# A nanobody against a DUF86 domain-containing protein

The target is a DUF86 domain-containing protein from the Parcubacteria group.

Target sequence: MLDRNLLEKKMNLLVGYIAELEVIIADSVVEILKDNNKYHATERIFQLIVDTMIDINIHLIKEGKLGAPDDFEGTFKLLGKVGVLDDKFAIKIAPIVGLRNRVVHQYDSLNMEEFIGSLKKDFFDFKEYLIQIENFLKRQK

Starting nanobody (both chains are numbered sequentially): QVQLVETGGGLVQPGGSLRLSCTASGFSLSRYNATWYRQAPGKQRELVAVITPNGDRINYTDSVRGRFTISRDNTKNMVYLQMNSLKPEDTAVYYCNVALLLSWGQGTQVTVSS

Backbone model:
């Protein structure tokens, strides 16, 4: 049985972070990069989005006894395999964990322009994740 | 039943104006960001304008800033996009969207041609 109260709290946090990012990414890449406050807010909100999705994934896997993922990226792929997420979508979004790790650790001199561009391109994937998780939860008793 | 319905599109000459409307039914817009997106043929859907629930933050993509105005009327459950000084590159299907409900309506076609 899924603990819906815990999942609802995590989903509400994710909704809020996506909404904050939505306002910021309306700005051009140039405008975001010129303003250190906007850039740092973008990085923080992105990290919160990915971490919240991972946390939701882990709760679903654990409560549903769906298996043992190899790593955080594997949590998305496992949810795809078992039908919580569309399998093609899960494969598409799973690499976002790698981007989050680069942002946090800055190992390869993160290209900030490419980072912001990727967020603008992939922003709909965050909304799509919400839809798929909500649809899954609606189907559960 | 949650629905978002876009209206107000049409054919207009360069320099003209149109006002788009988005009507929400089955839920209240007042708790959510309201966003206009557009998709031109052969291109990816892009964000055009966003307005927060109480209207205290508004943002636009660069190509429309100064020409388009987003607004909302929470008592009527509606969102608007006033489009002035229209250009051929504004030709697209326009969609309104709300982050939490993630439903796309059918959109409304805007065509700007000489």
């Amino acid at each position: 049985m899924l603990d819906r109260n815990l999942l609802e709290k995590k989903m509400n946090l994710l909704v809020g972070y996506i909404a904050e990012l939505e306002v910021i990414i309306a700005d051009s890449v140039v405008e975001i990069l010129k303003d250190n406050n906007k850039y740092h807010a973008t990085e923080r909100i992105f990290q919160l989005i990915v971490d919240t999705m991972i946390d939701i994934n882990i709760h679903l896997i654990k409560e549903g006894k769906l298996g043992a993922p190899d790593d955080f990226e594997g949590t998305f792929k496992l949810l795809g395999k078992v039908g919580v997420l569309d399998d093609k979508f899960a494969i598409k979004i799973a690499p976002i964990v790698g981007l989050r790790n680069r942002v946090v650790h800055q190992y390869d001199s993160l290209n900030m322009e490419e980072f912001i561009g990727s967020l603008k391109k992939d922003f709909f994937d965050f909304k799509e994740y919400l839809i798929q998780i909500e649809n899954f939860l609606k189907r559960q008793k | 039943q949650v629905q978002l319905v876009e209206t107000g599109g049409g054919l207009v000459q360069p320099g003209g104006s149109l006002r788009l409307s988005c009507t929400a039914s089955g839920f209240s817009l007042s708790r959510y960001n309201a966003t206009w997106y557009r998709q031109a043929p052969g291109k990816q859907r892009e964000l055009v304008a966003v307005i927060t629930p109480n209207g205290d933050r508004i943002n636009y993509t660069d190509s429309v800033r100064g020409r388009f105005t987003i607004s909302r009327d929470n008592t009527k459950n509606m969102v608007y996009l006033q489009m002035n000084s229209l250009k051929p590159e504004d030709t697209a299907v326009y969609y309104c969207n709300v982050a939490l409900l993630l439903s796309w309506g059918q959109g409304t076609q805007v065509t700007v041609s000489s």

None of these binders has been made or tested, so every structure and binding effect here is a prediction.

## CDR3 and the target's helices

Suppose the binder takes Leu29Ile, at a CDR1 position with no steady target contact, and Leu100Met, where CDR3 rests on the target's Val15. Would that be an upgrade for predicted binding? Yes, a predicted upgrade, and this becomes the working design. Met100 reaches the target's Val15, Ile18, Lys127 and Leu130, though binder Tyr37 loses its hydrogen bond to Lys127. Ile29 still makes no steady contact, so methionine's flexible reach is the likelier, though unproven, cause.

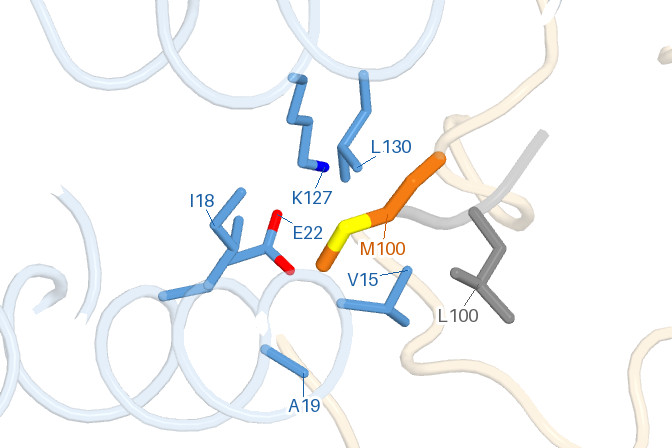
Leu100Met near target Val15, Ile18, Lys127 and Leu130, with the old side chain gray, the new one orange and target residues blue. The close-ups each come from a single predicted structure, whose polar contacts are dashed; the text goes by what most predictions agree on, which may be fewer bonds.

Any computed binding penalty from Ala99Leu and Leu101Glu in CDR3, where the alanine has no steady contact and the leucine lies against target Glu134? None; the model gives a large bonus, and both substitutions join the working design. Leu99 packs against the target's Ala19 and Lys127, and the backbones of binder Glu101 and Val98 hydrogen-bond to Lys127. Binder Leu47 gains contact with target Ile25, while binder Thr35 loses its hydrogen bond to target Glu22. The loop probably seats more snugly, but neither substitution can claim the credit alone.

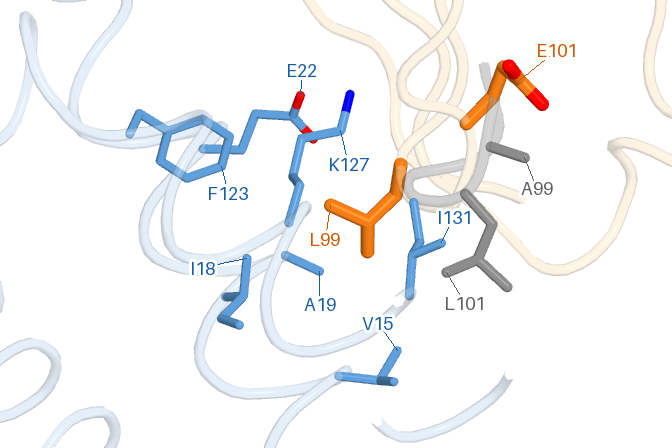
Ala99Leu and Leu101Glu near target Ala19 and Lys127, with the old binder laid onto the new pose.

Is the target predicted to be bound less tightly after Leu99His and Leu102Phe? Leu99 sits on target Ala19 and Lys127, and Leu102, also in CDR3, lies across Phe124, Lys127, Glu128 and Ile131. Yes, far less tightly in the prediction, so the working design stays. His99 has no steady contact, Phe102 only grazes target Ile131, and binder Val98 loses its backbone bond to Lys127. Rigid rings may fit these spots less well than leucines.

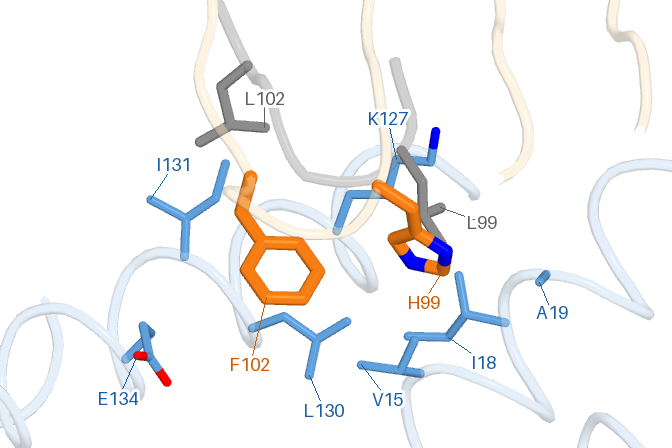
Leu99His and Leu102Phe near target Ala19, Lys127 and Ile131.

## The binder's asparagines and their partners

Asn33 in CDR1 rests on target Ala19 and hydrogen-bonds to its backbone and to Glu22, while Asn97 in CDR3 hydrogen-bonds to target Lys127. Would Asn33Thr with Asn97Arg be an upgrade? No, a steep predicted downgrade. The model cannot place this binder with confidence, so there are no new contacts to read. Threonine may be too short, and arginine would bring positive charge toward a lysine.

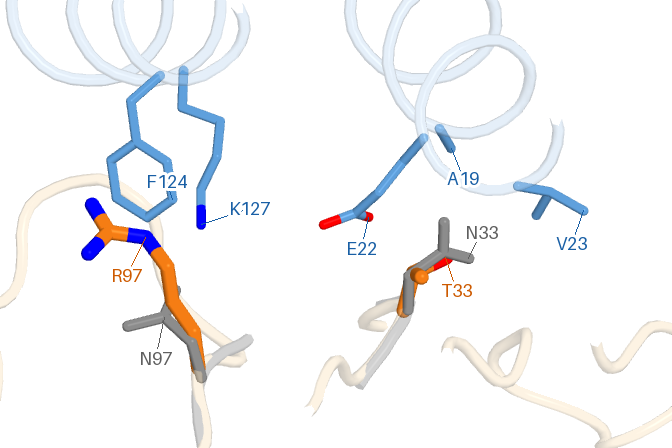
Asn33Thr and Asn97Arg laid onto the working design's pose, near target Ala19, Glu22 and Lys127.

Asn59 in CDR2 touches target Ala26 and hydrogen-bonds to Asp27 and the Val23 backbone. Is there a penalty for combining Asn59Thr with Leu99Val, at the leucine on target Ala19 and Lys127? Yes, a heavy computed penalty. No reliable pose emerges. Both replacements are shorter and branch close to the backbone, so either might fall short of its partners.

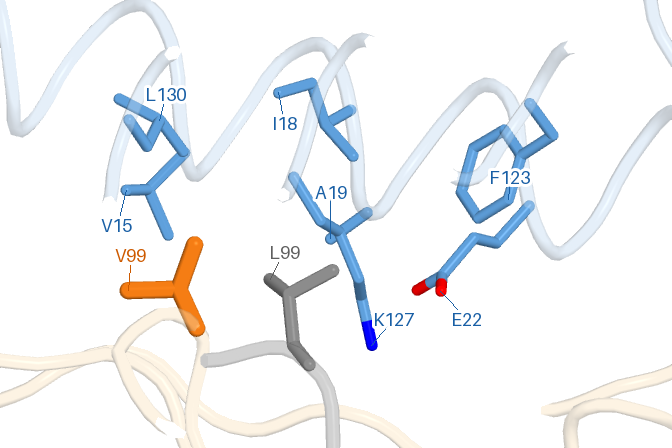
Leu99Val near target Ala19 and Lys127.

## The target's patch from Phe124 to Ile131

Does the modelled grip loosen with Arg57Tyr and Leu102Ile? The CDR2 arginine leans on target Val23, and the leucine spans Phe124, Lys127, Glu128 and Ile131. Yes, it is predicted to loosen greatly. Tyr57 only brushes Val23, and Ile102 keeps just Ile131. Packing thins at both sites, and this round alone cannot say which matters more.

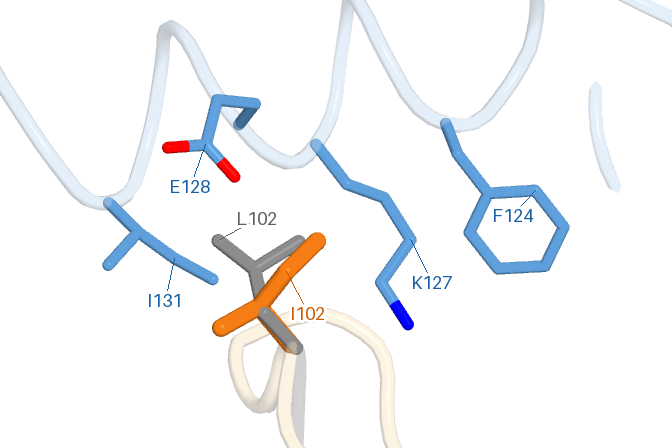
Leu102Ile beside target Phe124, Lys127, Glu128 and Ile131.

Suppose we try Val50Leu, where CDR2 packs against target Glu22 and Val23, with Leu102Tyr on the Phe124 patch. Is that an upgrade? No, a large modelled downgrade. The binder has no dependable placement. Both side chains grow, so crowding is a plausible explanation.

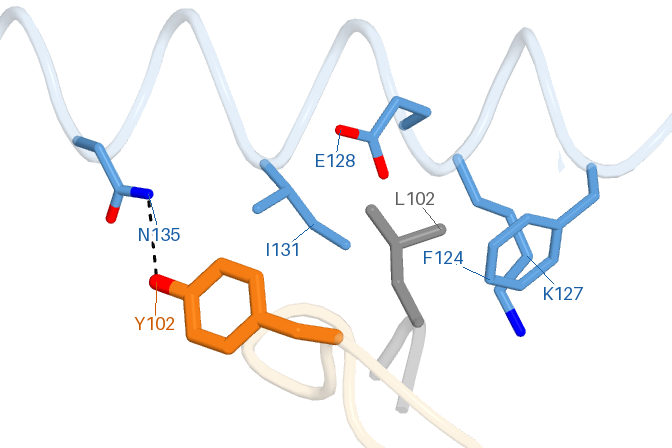
Leu102Tyr among target Phe124, Lys127, Glu128 and Ile131.

Any penalty from Asn97Pro and Leu102Gly, which replace two residues that both contact target Lys127? Yes, a severe one in the prediction. The pose becomes uncertain. Proline lacks asparagine's hydrogen-bonding side chain, glycine offers nothing to pack with, and either could reshape CDR3.

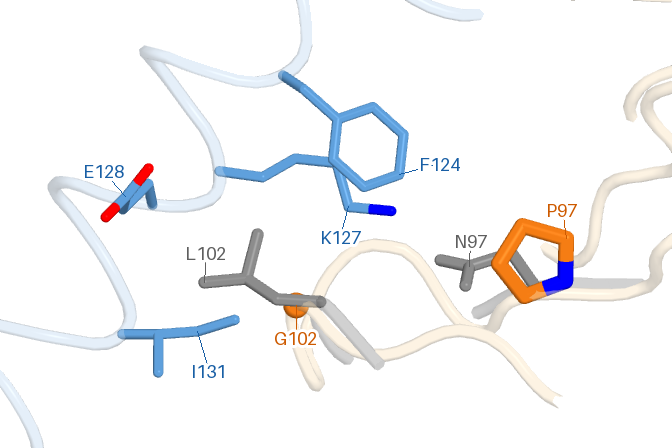
Asn97Pro and Leu102Gly laid onto the working design's pose, near target Phe124, Lys127 and Ile131.

In the working design, Met100 touches only target Leu130, while Leu102 covers the Phe124 patch. Will predicted binding be weaker after Met100Tyr and Leu102Tyr? Yes, it is expected to be much weaker. Tyr100 finds no steady partner, Tyr102 retains only target Ile131, and binder Val98 and Glu101 both lose their backbone bonds to Lys127. The two rings may push the loop out of position.

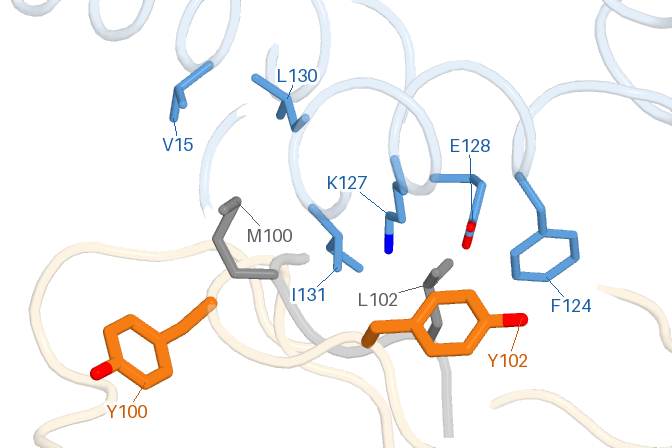
Met100Tyr and Leu102Tyr near target Lys127, Leu130 and Ile131.

Would it be an upgrade to pair Asn33Ser, at the hydrogen-bonding partner of target Ala19 and Glu22, with Leu102Phe on the Phe124 patch? No, the model sees a major downgrade. It settles on no convincing arrangement. Serine may be too small to bridge both partners, but Phe102 has already appeared in a poor variant and could be responsible too.

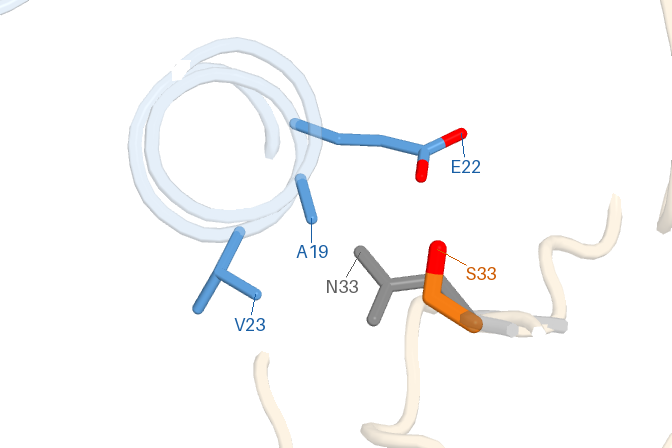
Asn33Ser laid onto the working design's pose, near target Ala19, Glu22 and Val23.

## Contacts around the target's Ala19 and Val23

Is there a cost to Arg57Lys, at the contact with target Val23, alongside Leu102Ile on the Phe124 patch? None is predicted, and no bonus either, so the working design is kept. Lys57 makes only glancing contact with Val23, while Ile102 packs against target Phe124, Glu128 and Ile131. Both substitutions preserve the side chain's chemical character, which probably explains the tolerance. Since Ile102 is acceptable here, tyrosine looks like the main problem in the earlier Arg57Tyr pairing.

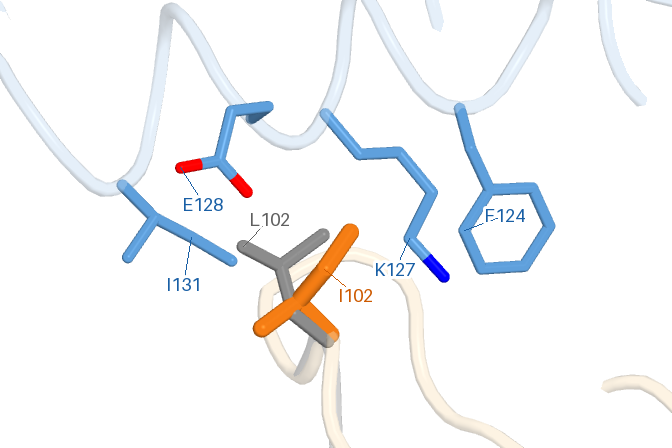
Leu102Ile against target Phe124, Glu128 and Ile131.

Is the target expected to be held less tightly after Leu99Lys and Leu102Ile, which replace the leucines on its Ala19 and Phe124, both also touching Lys127? Yes, less tightly, according to the model. Lys99 scarcely meets target Lys127, and Ile102 trades its packing for a backbone hydrogen bond to that residue. Binder Thr35 and Tyr37 gain hydrogen bonds to target Glu22, evidently without making up the loss. With Ile102 tolerated in the previous round, suspicion falls on placing one lysine beside another.

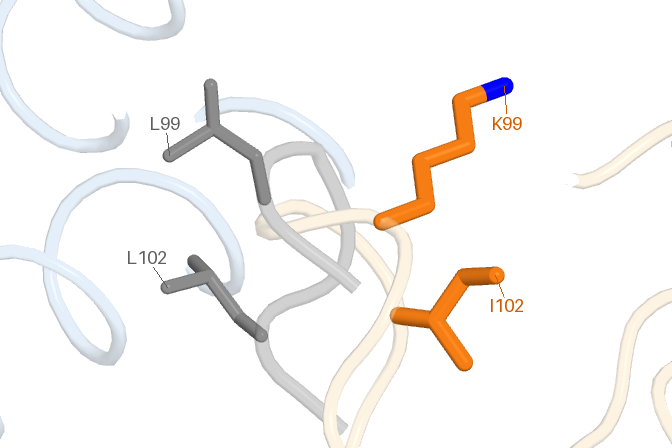
Leu99Lys and Leu102Ile, with the old binder laid onto the new pose and no target residue close enough to be drawn.

Suppose Arg57Ser replaces the arginine on target Val23, and Leu99Phe the leucine on Ala19 and Lys127. Does modelled binding get an upgrade? No, a sharp predicted downgrade. Phe99 reaches the target's Val15, Ile18, Lys127 and Leu130, but Ser57 hardly touches Val23. Binder Met100 loses Leu130, and Val98 its backbone bond to Lys127. The ring may gain its contacts by displacing its neighbors, though the shortened residue 57 could also be to blame.

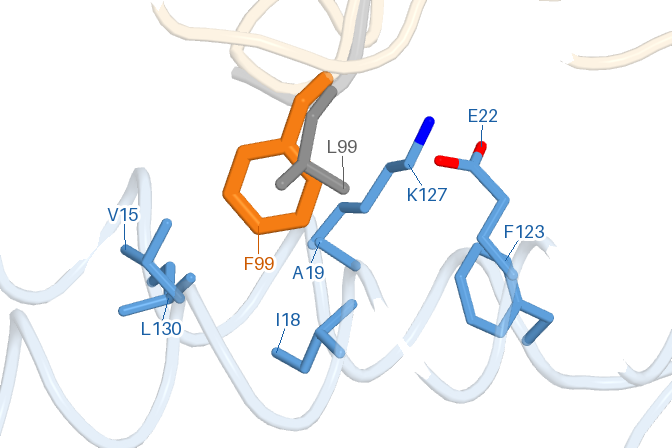
Leu99Phe among target Val15, Ile18, Lys127 and Leu130.

Any penalty from Asn59Ser, where the binder meets target Val23, Ala26 and Asp27, combined with Leu102Phe on the Phe124 patch? Yes, a large computed penalty. The docking is too uncertain to show contacts. Like threonine, serine may be unable to span asparagine's two hydrogen bonds, although Phe102 again clouds the comparison.

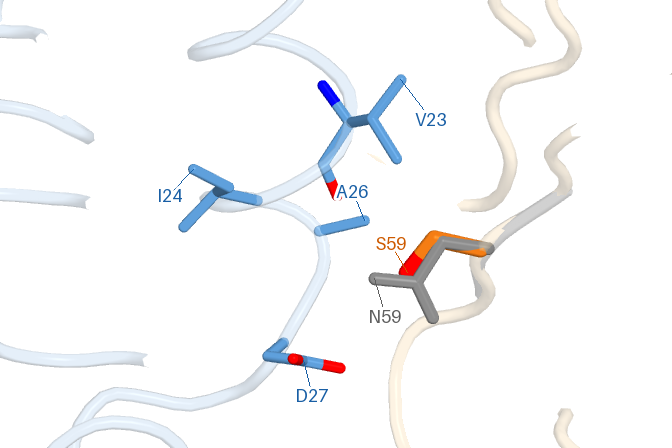
Asn59Ser laid onto the working design's pose, near target Val23, Ala26 and Asp27.

Does computed binding slacken with Asn33Arg, at the residue bonded to target Ala19 and Glu22, plus Leu102Thr on the Phe124 patch? Yes, the predicted hold is far weaker. No trustworthy pose is found. Arginine could in principle pair with Glu22 but may be too long for this spot, and threonine offers less nonpolar surface than leucine.

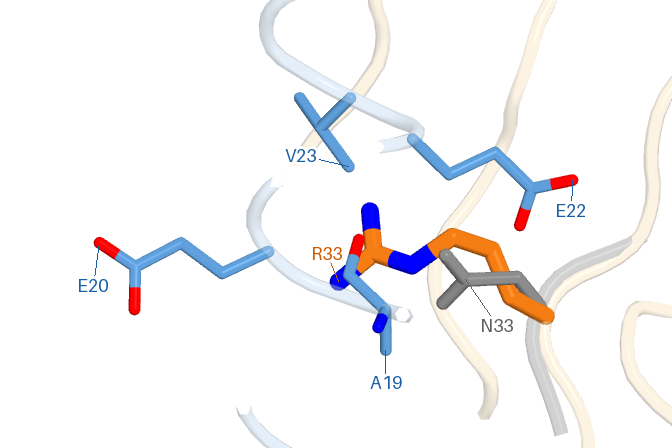
Asn33Arg laid onto the working design's pose, near target Ala19, Glu20 and Glu22.

Arg57 lies against target Val23, and Glu101 bonds to target Lys127 through its backbone. Would Arg57Ile with Glu101Ala be an upgrade? No, a big downgrade in the model. The binder's position is left unresolved. Alanine can still make a backbone bond, so the earlier contacts do not readily explain this. Charge may matter, since both substitutions remove one.

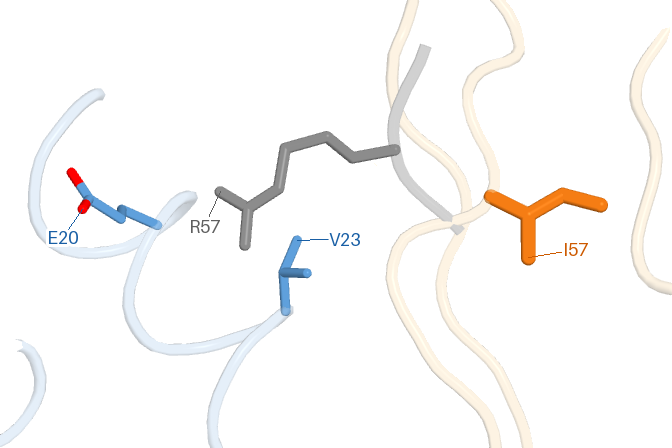
Arg57Ile laid onto the working design's pose, near target Glu20 and Val23.

Is there a penalty for Asn33Arg with Val50Met, where the asparagine bonds to target Ala19 and Glu22 and the valine packs against Glu22 and Val23? Yes, a heavy predicted penalty, and the working design stands. The model offers no credible placement. Two longer side chains facing the same stretch of helix may simply lack room.

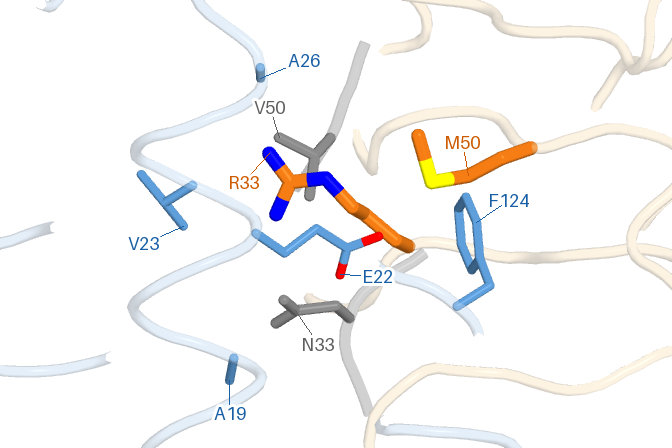
Asn33Arg and Val50Met near target Ala19, Glu22 and Val23.

## What this target wants

The best design overall carries Leu29Ile, Ala99Leu, Leu100Met and Leu101Glu. It is predicted to bind far better than the starting nanobody, with moderate confidence in the modelled interface.

Its sequence: QVQLVETGGGLVQPGGSLRLSCTASGFSISRYNATWYRQAPGKQRELVAVITPNGDRINYTDSVRGRFTISRDNTKNMVYLQMNSLKPEDTAVYYCNVLMELSWGQGTQVTVSS

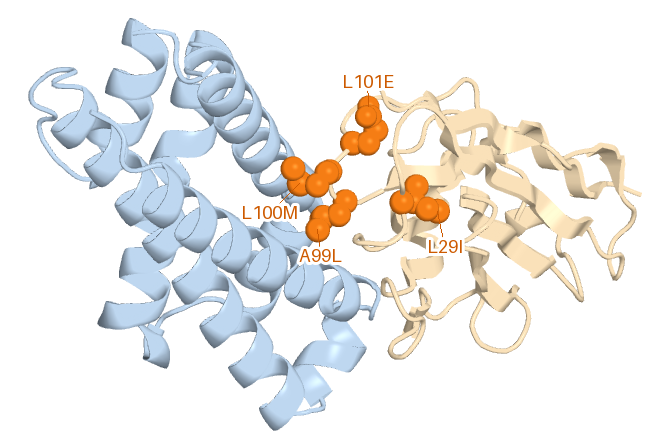
The whole final complex, with the target pale blue, the binder pale orange and the side chains that differ from the start as orange spheres.

The predictions favor a CDR3 fitted closely around the target's Lys127, which forms hydrogen bonds with binder Asn97 and the backbones of Val98 and Glu101. Nonpolar, non-aromatic side chains complete the fit: leucine at 99 against target Ala19, methionine at 100 against Leu130, and leucine at 102 across the Phe124 patch, where isoleucine can be tolerated. Framework Tyr37 and Trp104 also pack on target Phe124.

Along the target's stretch from Ala19 to Asp27, the predictions favor keeping the binder's hydrogen-bonding asparagines at 33 and 59, a compact valine at 50, and a long, positive arginine or lysine at 57. Framework Leu47 adds packing on target Ile25 and Ala26, and Arg65 forms a salt bridge with Asp27.

The modelled outcomes argue against rings at binder positions 99, 100 and 102, positive charge at 97 or 99, extra bulk at 50, and replacing the interface asparagines. Because every round changes two residues, these warnings are inferences from pairs, best supported where the same pattern recurs with different partners.